Q: How can a small protein grip a site that mixes an exposed strand edge, hydrophobic side chains and many acidic ones? The target is a DUF3515 family protein from Streptomyces, possibly a single domain of it.

Its sequence is: MGGTADARPEPDPSGEEARHCRALHVALPDVVNGAKRRAGGRGSEFSASWGRPSVVLRCGVGRPLVAAEGHKSYDPYAPTVEIDDVEWLLEPQRDGSVRCTTSKRRAWVEVTVPKEYMGEAGGISLLTDLADAVKKTVPFGYI

The starting minibinder, 64 residues long, is: MKEFDFTDKEKGKRIKFVLYDNIDPDSPLFQYLRDLAKKNGDEEALKALEEFIEYVKKKYEKKR

The predicted pose of the binder on its target:
């Protein structure tokens, strides 16, 4: 049985969000930050990864708790970045990775950037390689 | 609120960060932002970033 640090459930979006996430899965690039996309496993239509250590995309993850009004973790001052018209909420993690989740779009797309990429190895700018796929498949809108 | 607006020279794309002073002064985002400002040769952004980091450190120490 895996430890709790490894055990977030696979995304399980429904309805419109699931349709956007499936379209995103088809549109995702073969290369992010110079690294090839890894072969998917069973049930991978809502996730993708590139390189080693992996940049991991998870679509349909739900509203991040830091963006959930009323939750104890709510932080209206969490940092954000906009790259090529895609805005991401940034959540630095205790292990040095950064979890990036789309905002103002009709699916919750999460990209986790491992700590190994944060210095000179590309960092947050690797989201540029995902911007076109997100714009093409996940429309701007209220969530 | 502090905005840091960059162009990633390698990818030719606009990158705009929005940070607030509640950010952890040891956040890995600060090292990433330093590296980006240096890569772009953007001395004004680097200066503004270092001033903001210093401000955050002082505010963080007062909270402790």
């Amino acid at each position: 049985m895996g430890g709790t640090a490894d055990a977030r459930p696979e995304p399980d979006p429904s309805g419109e969000e699931a349709r956007h996430c499936r379209a995103l899965h088809v549109a995702l690039p073969d290369v992010v930050n110079g690294a090839k996309r890894r072969a998917g496993g069973r049930g991978s239509e809502f996730s993708a990864s590139w390189g080693r250590p992996s940049v991991v995309l998870r679509c349909g993850v739900g509203r991040p708790l830091v963006a959930a009004e009323g939750h104890k973790s709510y932080d209206p001052y969490a940092p954000t970045v906009e790259i090529d018209d895609v805005e991401w909420l940034l959540e630095p993690q205790r292990d040095g990775s950064v979890r990036c989740t789309t905002s103002k779009r009709r699916a919750w797309v999460e990209v986790t950037v491992p700590k190994e990429y944060m210095g000179e190895a590309g960092g947050i700018s690797l989201l540029t390689d995902l911007a076109d796929a997100v714009k093409k498949t996940v429309p701007f809108g209220y969530i | 609120m502090k905005e840091f607006d960059f162009t990633d020279k390698e990818k030719g794309k606009r990158i705009k960060f929005v940070l607030y002073d509640n950010i952890d002064p040891d956040s890995p985002l600060f090292q990433y932002l330093r590296d980006l400002a240096k890569k772009n040769g953007d001395e004004e952004a680097l200066k503004a970033l270092e001033e903001f980091i210093e401000y955050v450190k002082k505010k963080y120490e007062k909270k402790r």

A: In general, a binder has to satisfy backbone hydrogen bonds and cover nonpolar surface while accommodating nearby charges. All structures and outcomes here are computed predictions rather than measurements, and real binding may differ.

Q: With the starting binder as the working design, what does the first trial, p.Lys11His, do?

A: Computed binding stays about level, so the substitution is not kept. In a binder loop, Lys11 rests against target Thr128 and forms a salt bridge with target Asp129. Histidine keeps the packing and offers a hydrogen bond in place of the bridge.

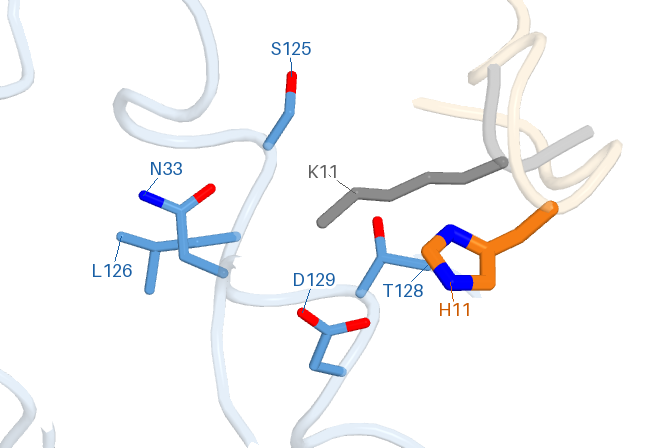
The p.Lys11His site, with the old side chain gray, the new one orange, and target Asn33, Ser125, Leu126, Thr128 and Asp129 blue. Here and below, any dashes link polar atoms that lie close in one sampled model; the description keeps to bonds found in a majority of the models.

Q: And p.Lys16Arg, in the binder's second strand?

A: Predicted binding is essentially unchanged, and the working design stands. Either residue pairs its backbone with that of target Glu82. Arginine adds a salt bridge to that glutamate, without evident benefit.

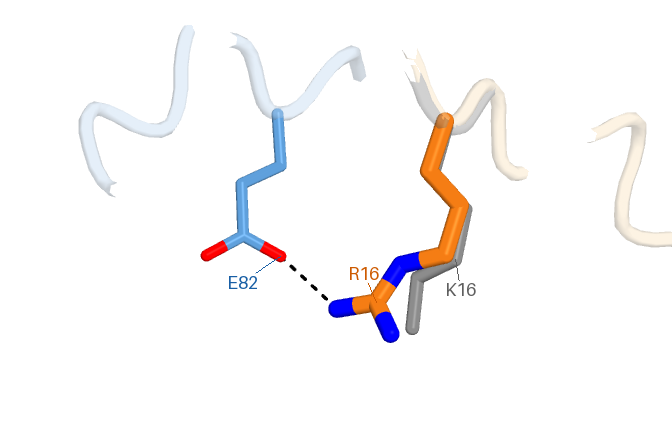
The p.Lys16Arg site beside target Glu82.

Q: What about p.Lys16Arg/p.Val18Thr?

A: This pair is predicted to bind better and becomes the working design. Both positions retain their backbone hydrogen bonds, to target Glu82 and Thr80 respectively, while binder Ile15 replaces Lys11 against target Thr128. Since arginine alone changes little, threonine probably matters, by itself or in combination. It suits strands and is more polar than valine, but the contacts do not clearly explain the gain.

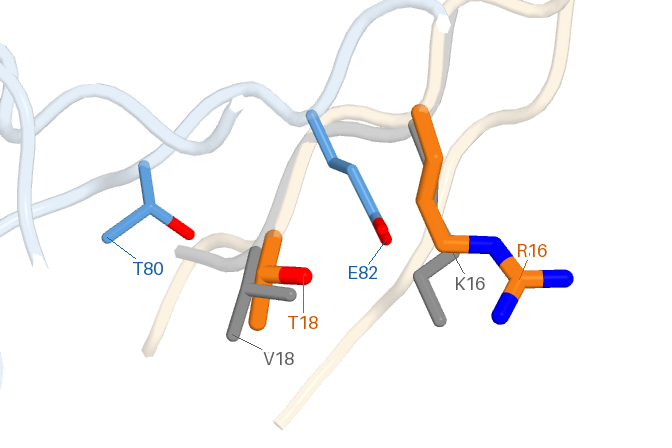
The p.Lys16Arg/p.Val18Thr sites with target Thr80 and Glu82.

Q: From there, how does p.Lys11Asn fare?

A: It is about as likely to bind, by the model, and is set aside. The salt bridge to target Asp129 gives way to a hydrogen bond with target Thr128, suggesting that a neutral polar residue suffices here.

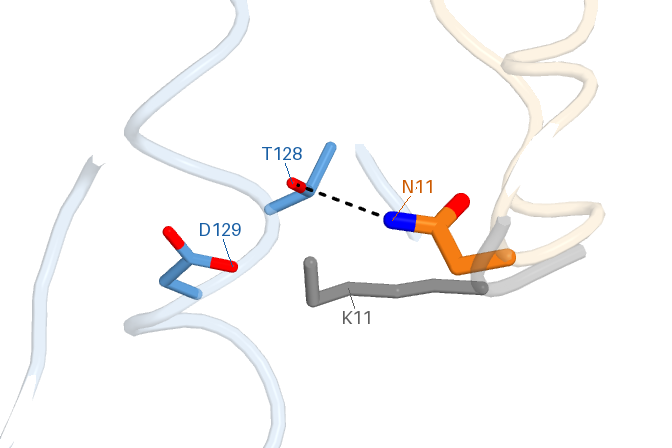
The p.Lys11Asn site with target Thr128 and Asp129.

Q: What happens with p.Lys11Leu/p.Arg16Gly?

A: Computed binding goes down sharply, and neither is kept. Binder Leu11 touches target Thr128 but cannot bridge to Asp129, and binder Asp8 and Lys13 lose their contact with that threonine. Gly16 still pairs with target Glu82, though glycine's flexibility may loosen the strand. Either substitution could be responsible.

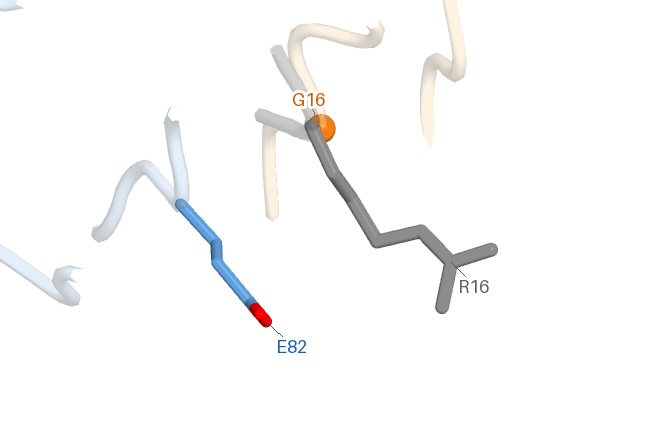
The p.Arg16Gly site beside target Glu82.

Q: And p.Arg14Tyr/p.Leu29Gln?

A: The variant is predicted to bind far worse and is dropped. Binder position 14 keeps its backbone pairing with target Asp84. In the binder's first helix, Leu29 covers target Pro79, Leu90 and Pro92, whereas glutamine reaches only Leu90. Binder Pro28 and Asp8 also part from target Pro92 and Thr128 respectively. A polar amide plausibly suits the hydrophobic patch poorly, although its effect is not isolated.

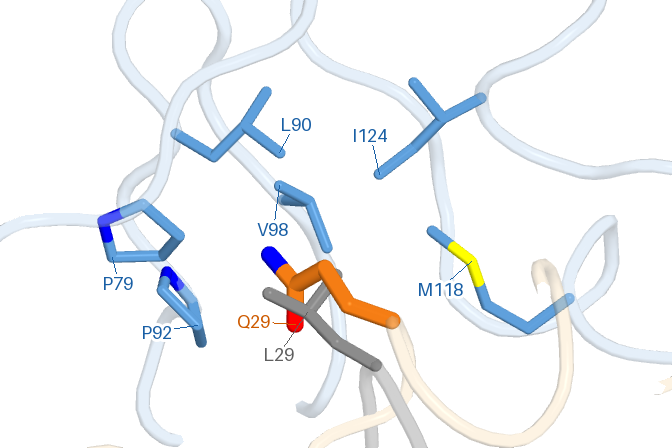
The p.Leu29Gln site among target Pro79, Leu90, Pro92, Val98, Met118 and Ile124.

Q: What does p.Asp8Gln/p.Arg16Asp do?

A: It makes the design much less likely to bind, by the model, so it is discarded. Before, Asp8 in the binder's first strand touches and hydrogen-bonds to target Thr128, and Arg16 pairs with target Glu82. Afterward, the binder cannot be placed reliably. Repulsion between Asp16 and that glutamate is one possible cause.

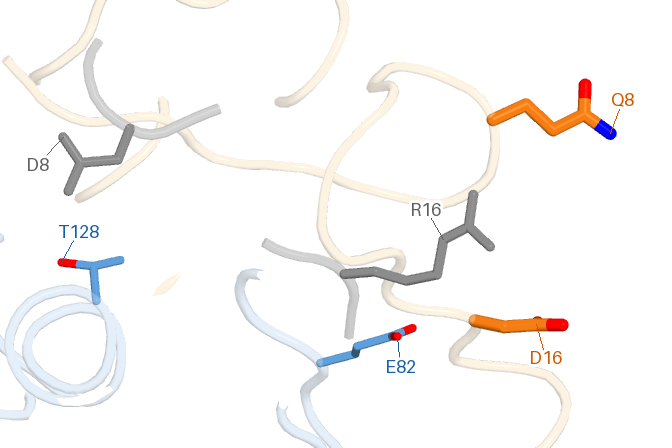
The p.Asp8Gln/p.Arg16Asp variant overlaid on the earlier pose, with target Glu82 and Thr128.

Q: How about p.Leu49Ile, in the binder's second helix?

A: Computed binding hardly moves, and leucine stays. Neither side chain makes lasting contact with the target.

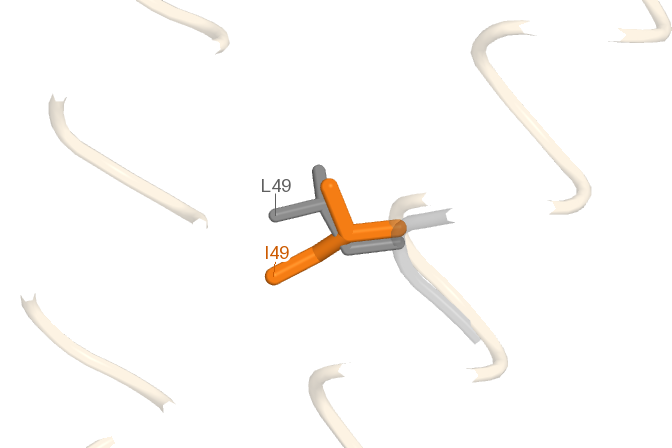
The p.Leu49Ile site, with no target residue near enough to draw.

Q: And p.Asp8Asn/p.Arg16Asp?

A: Predicted binding falls steeply, leaving the working design as it is. The earlier contacts with target Thr128 and Glu82 give way to an uncertain placement. Binder Asp16 is common to this pair and the glutamine pair, but so is the removal of Asp8, so the causes remain entangled.

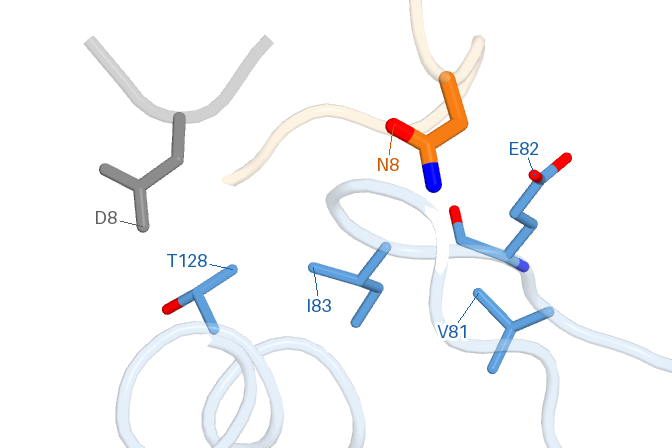
The p.Asp8Asn site overlaid on the earlier pose, with target Val81, Glu82, Ile83 and Thr128.

Q: What comes of p.Leu19Arg/p.Ser27Val?

A: By the model, this variant is far less likely to bind, and it is not adopted. In the working design, Leu19 lies against target Pro79, and loop residue Ser27 grazes target Pro92. The variant has no dependable bound arrangement. A charge may be unwelcome against Pro79, but the valine could also contribute.

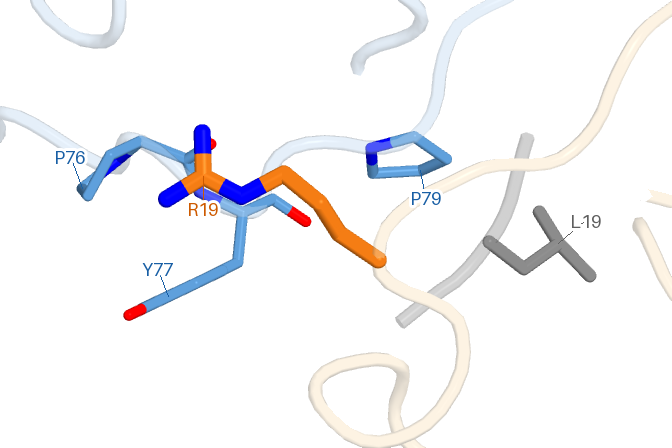
The p.Leu19Arg site overlaid on the earlier pose, with target Pro76, Tyr77 and Pro79.

Q: And p.Arg16Tyr/p.Ser27Tyr?

A: It is predicted to bind much worse and is left behind. Binder Arg16 pairs with target Glu82 and Ser27 skims target Pro92, but with the tyrosines the model is unsure where the binder sits. Added bulk or lost positive charge might matter, though there are no reliable new contacts to judge by.

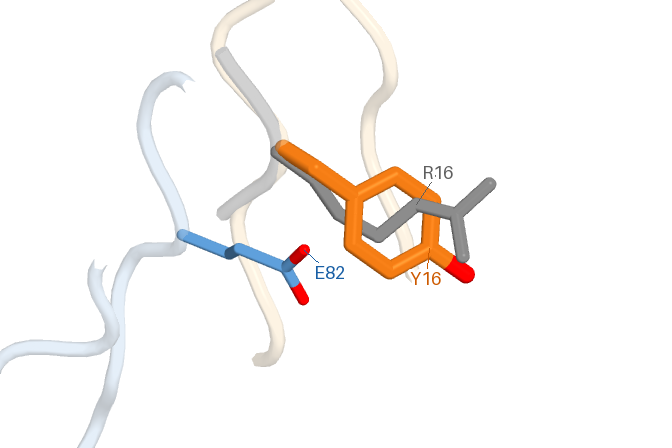
The p.Arg16Tyr site beside target Glu82.

Q: What about p.Tyr32Glu, in the binder's first helix?

A: Computed binding goes up, and Glu32 joins the working design. Both side chains lie against target Met118, Gly123 and Ile124. Tyrosine hydrogen-bonds to target Ser125, whereas glutamate bonds to the backbone of target Gly119 and Ile124. Its carboxylate probably accepts bonds from backbone NH groups, which would explain how an acid can suit an acidic site. The gain comes even though binder Asp35 nears target Glu120 and binder Asp8 loses its hydrogen bond to target Thr128.

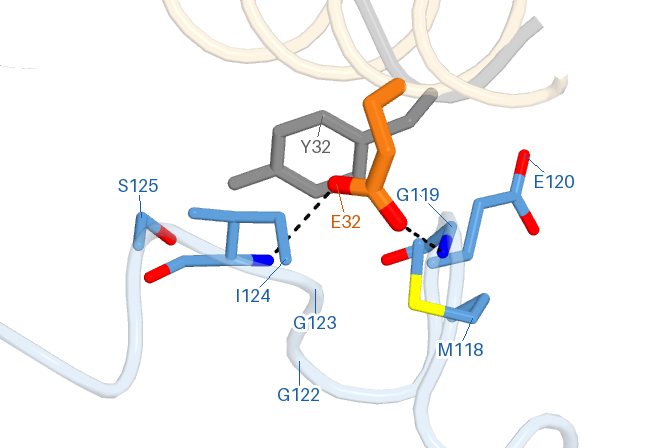
The p.Tyr32Glu site with target Met118, Gly119, Glu120, Gly122, Gly123, Ile124 and Ser125.

Q: How does p.Glu32Arg compare?

A: Arginine is predicted to bind far worse, so glutamate stays. Binder Arg32 still touches target Met118 and Ile124 and adds Val98, but its hydrogen bonds go to the backbone of target Gly96 and Val113. As a donor, its side chain presumably cannot replace the carboxylate at target Gly119 and Ile124.

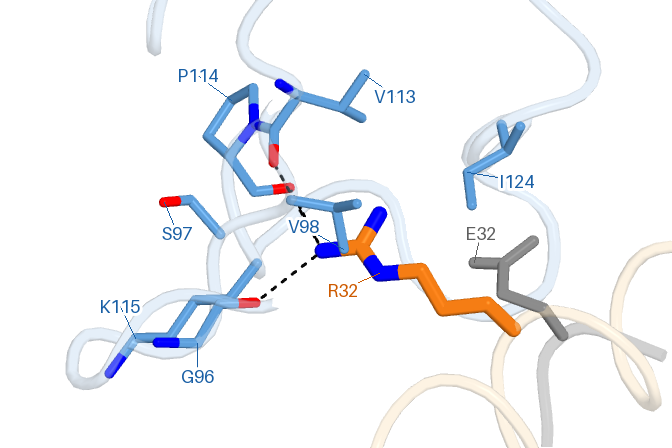
The p.Glu32Arg site with target Gly96, Ser97, Val98, Val113, Pro114, Lys115 and Ile124.

Q: And p.Asp8Tyr/p.Leu49Ile?

A: There is little change in predicted binding, and neither is carried forward. Binder position 8 trades a glancing contact with target Thr128 for one with Ser125, and position 49 still has no stable partner. Binder Met1 and Asn22 pick up target Tyr77 and Asp75 respectively. Asp8 appears dispensable, at least in this working design.

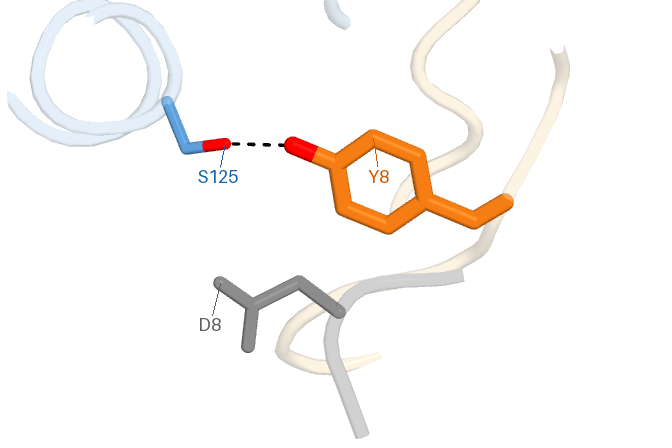
The p.Asp8Tyr site near target Ser125, with the old binder overlaid on the new pose.

Q: What does p.Lys13Glu/p.Ile15Val do to the design?

A: Computed binding goes down, and the pair is rejected. Binder Lys13 forms salt bridges with target Asp84 and Asp132, whereas glutamate puts a like charge beside Asp84. Binder Ile15 touches target Ile83, Ser125 and Thr128, while the smaller valine reaches only Ile83. Binder Arg14 also loses its backbone pairing with target Asp84. Repulsion and reduced packing may both contribute.

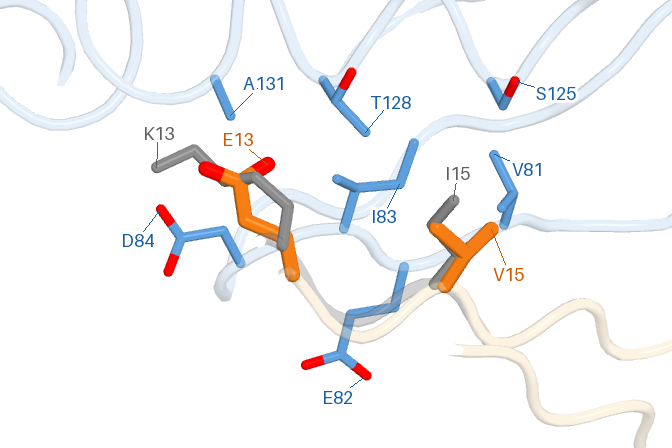
The p.Lys13Glu/p.Ile15Val sites with target Val81, Glu82, Ile83, Asp84, Ser125, Thr128 and Ala131.

Q: And p.Lys59Leu?

A: The design is about equally likely to bind, by the model, so lysine remains. Neither residue at this spot in the binder's second helix engages the target consistently.

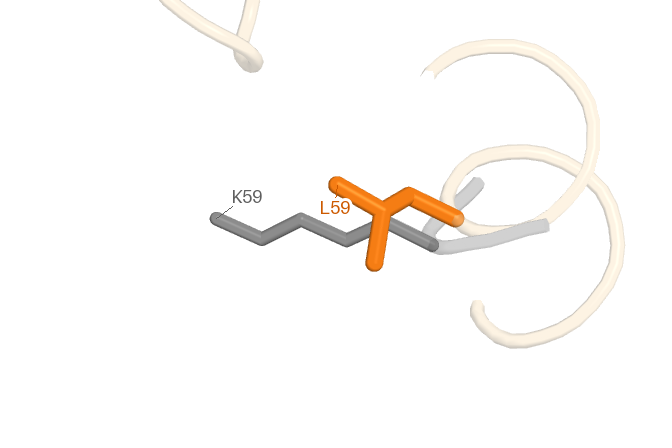
The p.Lys59Leu site, with no target residue near enough to draw.

Q: Which design comes out best overall?

A: The one carrying p.Lys16Arg/p.Val18Thr/p.Tyr32Glu. It is predicted to bind far better than the start, with a confidently modelled interface.

Its sequence is: MKEFDFTDKEKGKRIRFTLYDNIDPDSPLFQELRDLAKKNGDEEALKALEEFIEYVKKKYEKKR

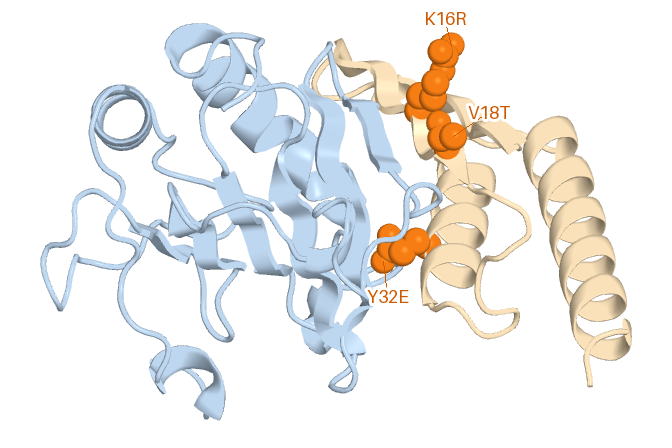
The whole final complex, with the target pale blue, the binder pale orange and the substituted side chains as orange spheres.

Q: So what does this target want from a binder?

A: The predictions favor a strand whose positions 14, 16 and 18 pair with the backbone of target Asp84, Glu82 and Thr80, with Arg16 and Thr18 together doing well. Hydrophobic binder residues alternate with these: Ile15 on target Ile83, Phe17 on target Val81, Leu90 and Ile124, and Leu19 on target Pro79. Binder Lys13 supplies a positive charge for target Asp84 and Asp132, while position 11 tolerates other polar residues.

From the binder's first helix, they favor nonpolar Pro28 and Leu29 on the patch around target Pro92, and glutamate at 32 for the backbone of target Gly119 and Ile124. That glutamate is the best isolated preference, and arginine in its place is the clearest thing to avoid. With less certainty, because the substitutions come in pairs, the predictions also discourage glycine, aspartate or tyrosine at binder position 16, an acid at 13, a smaller residue at 15, and polar or charged side chains at 19 and 29.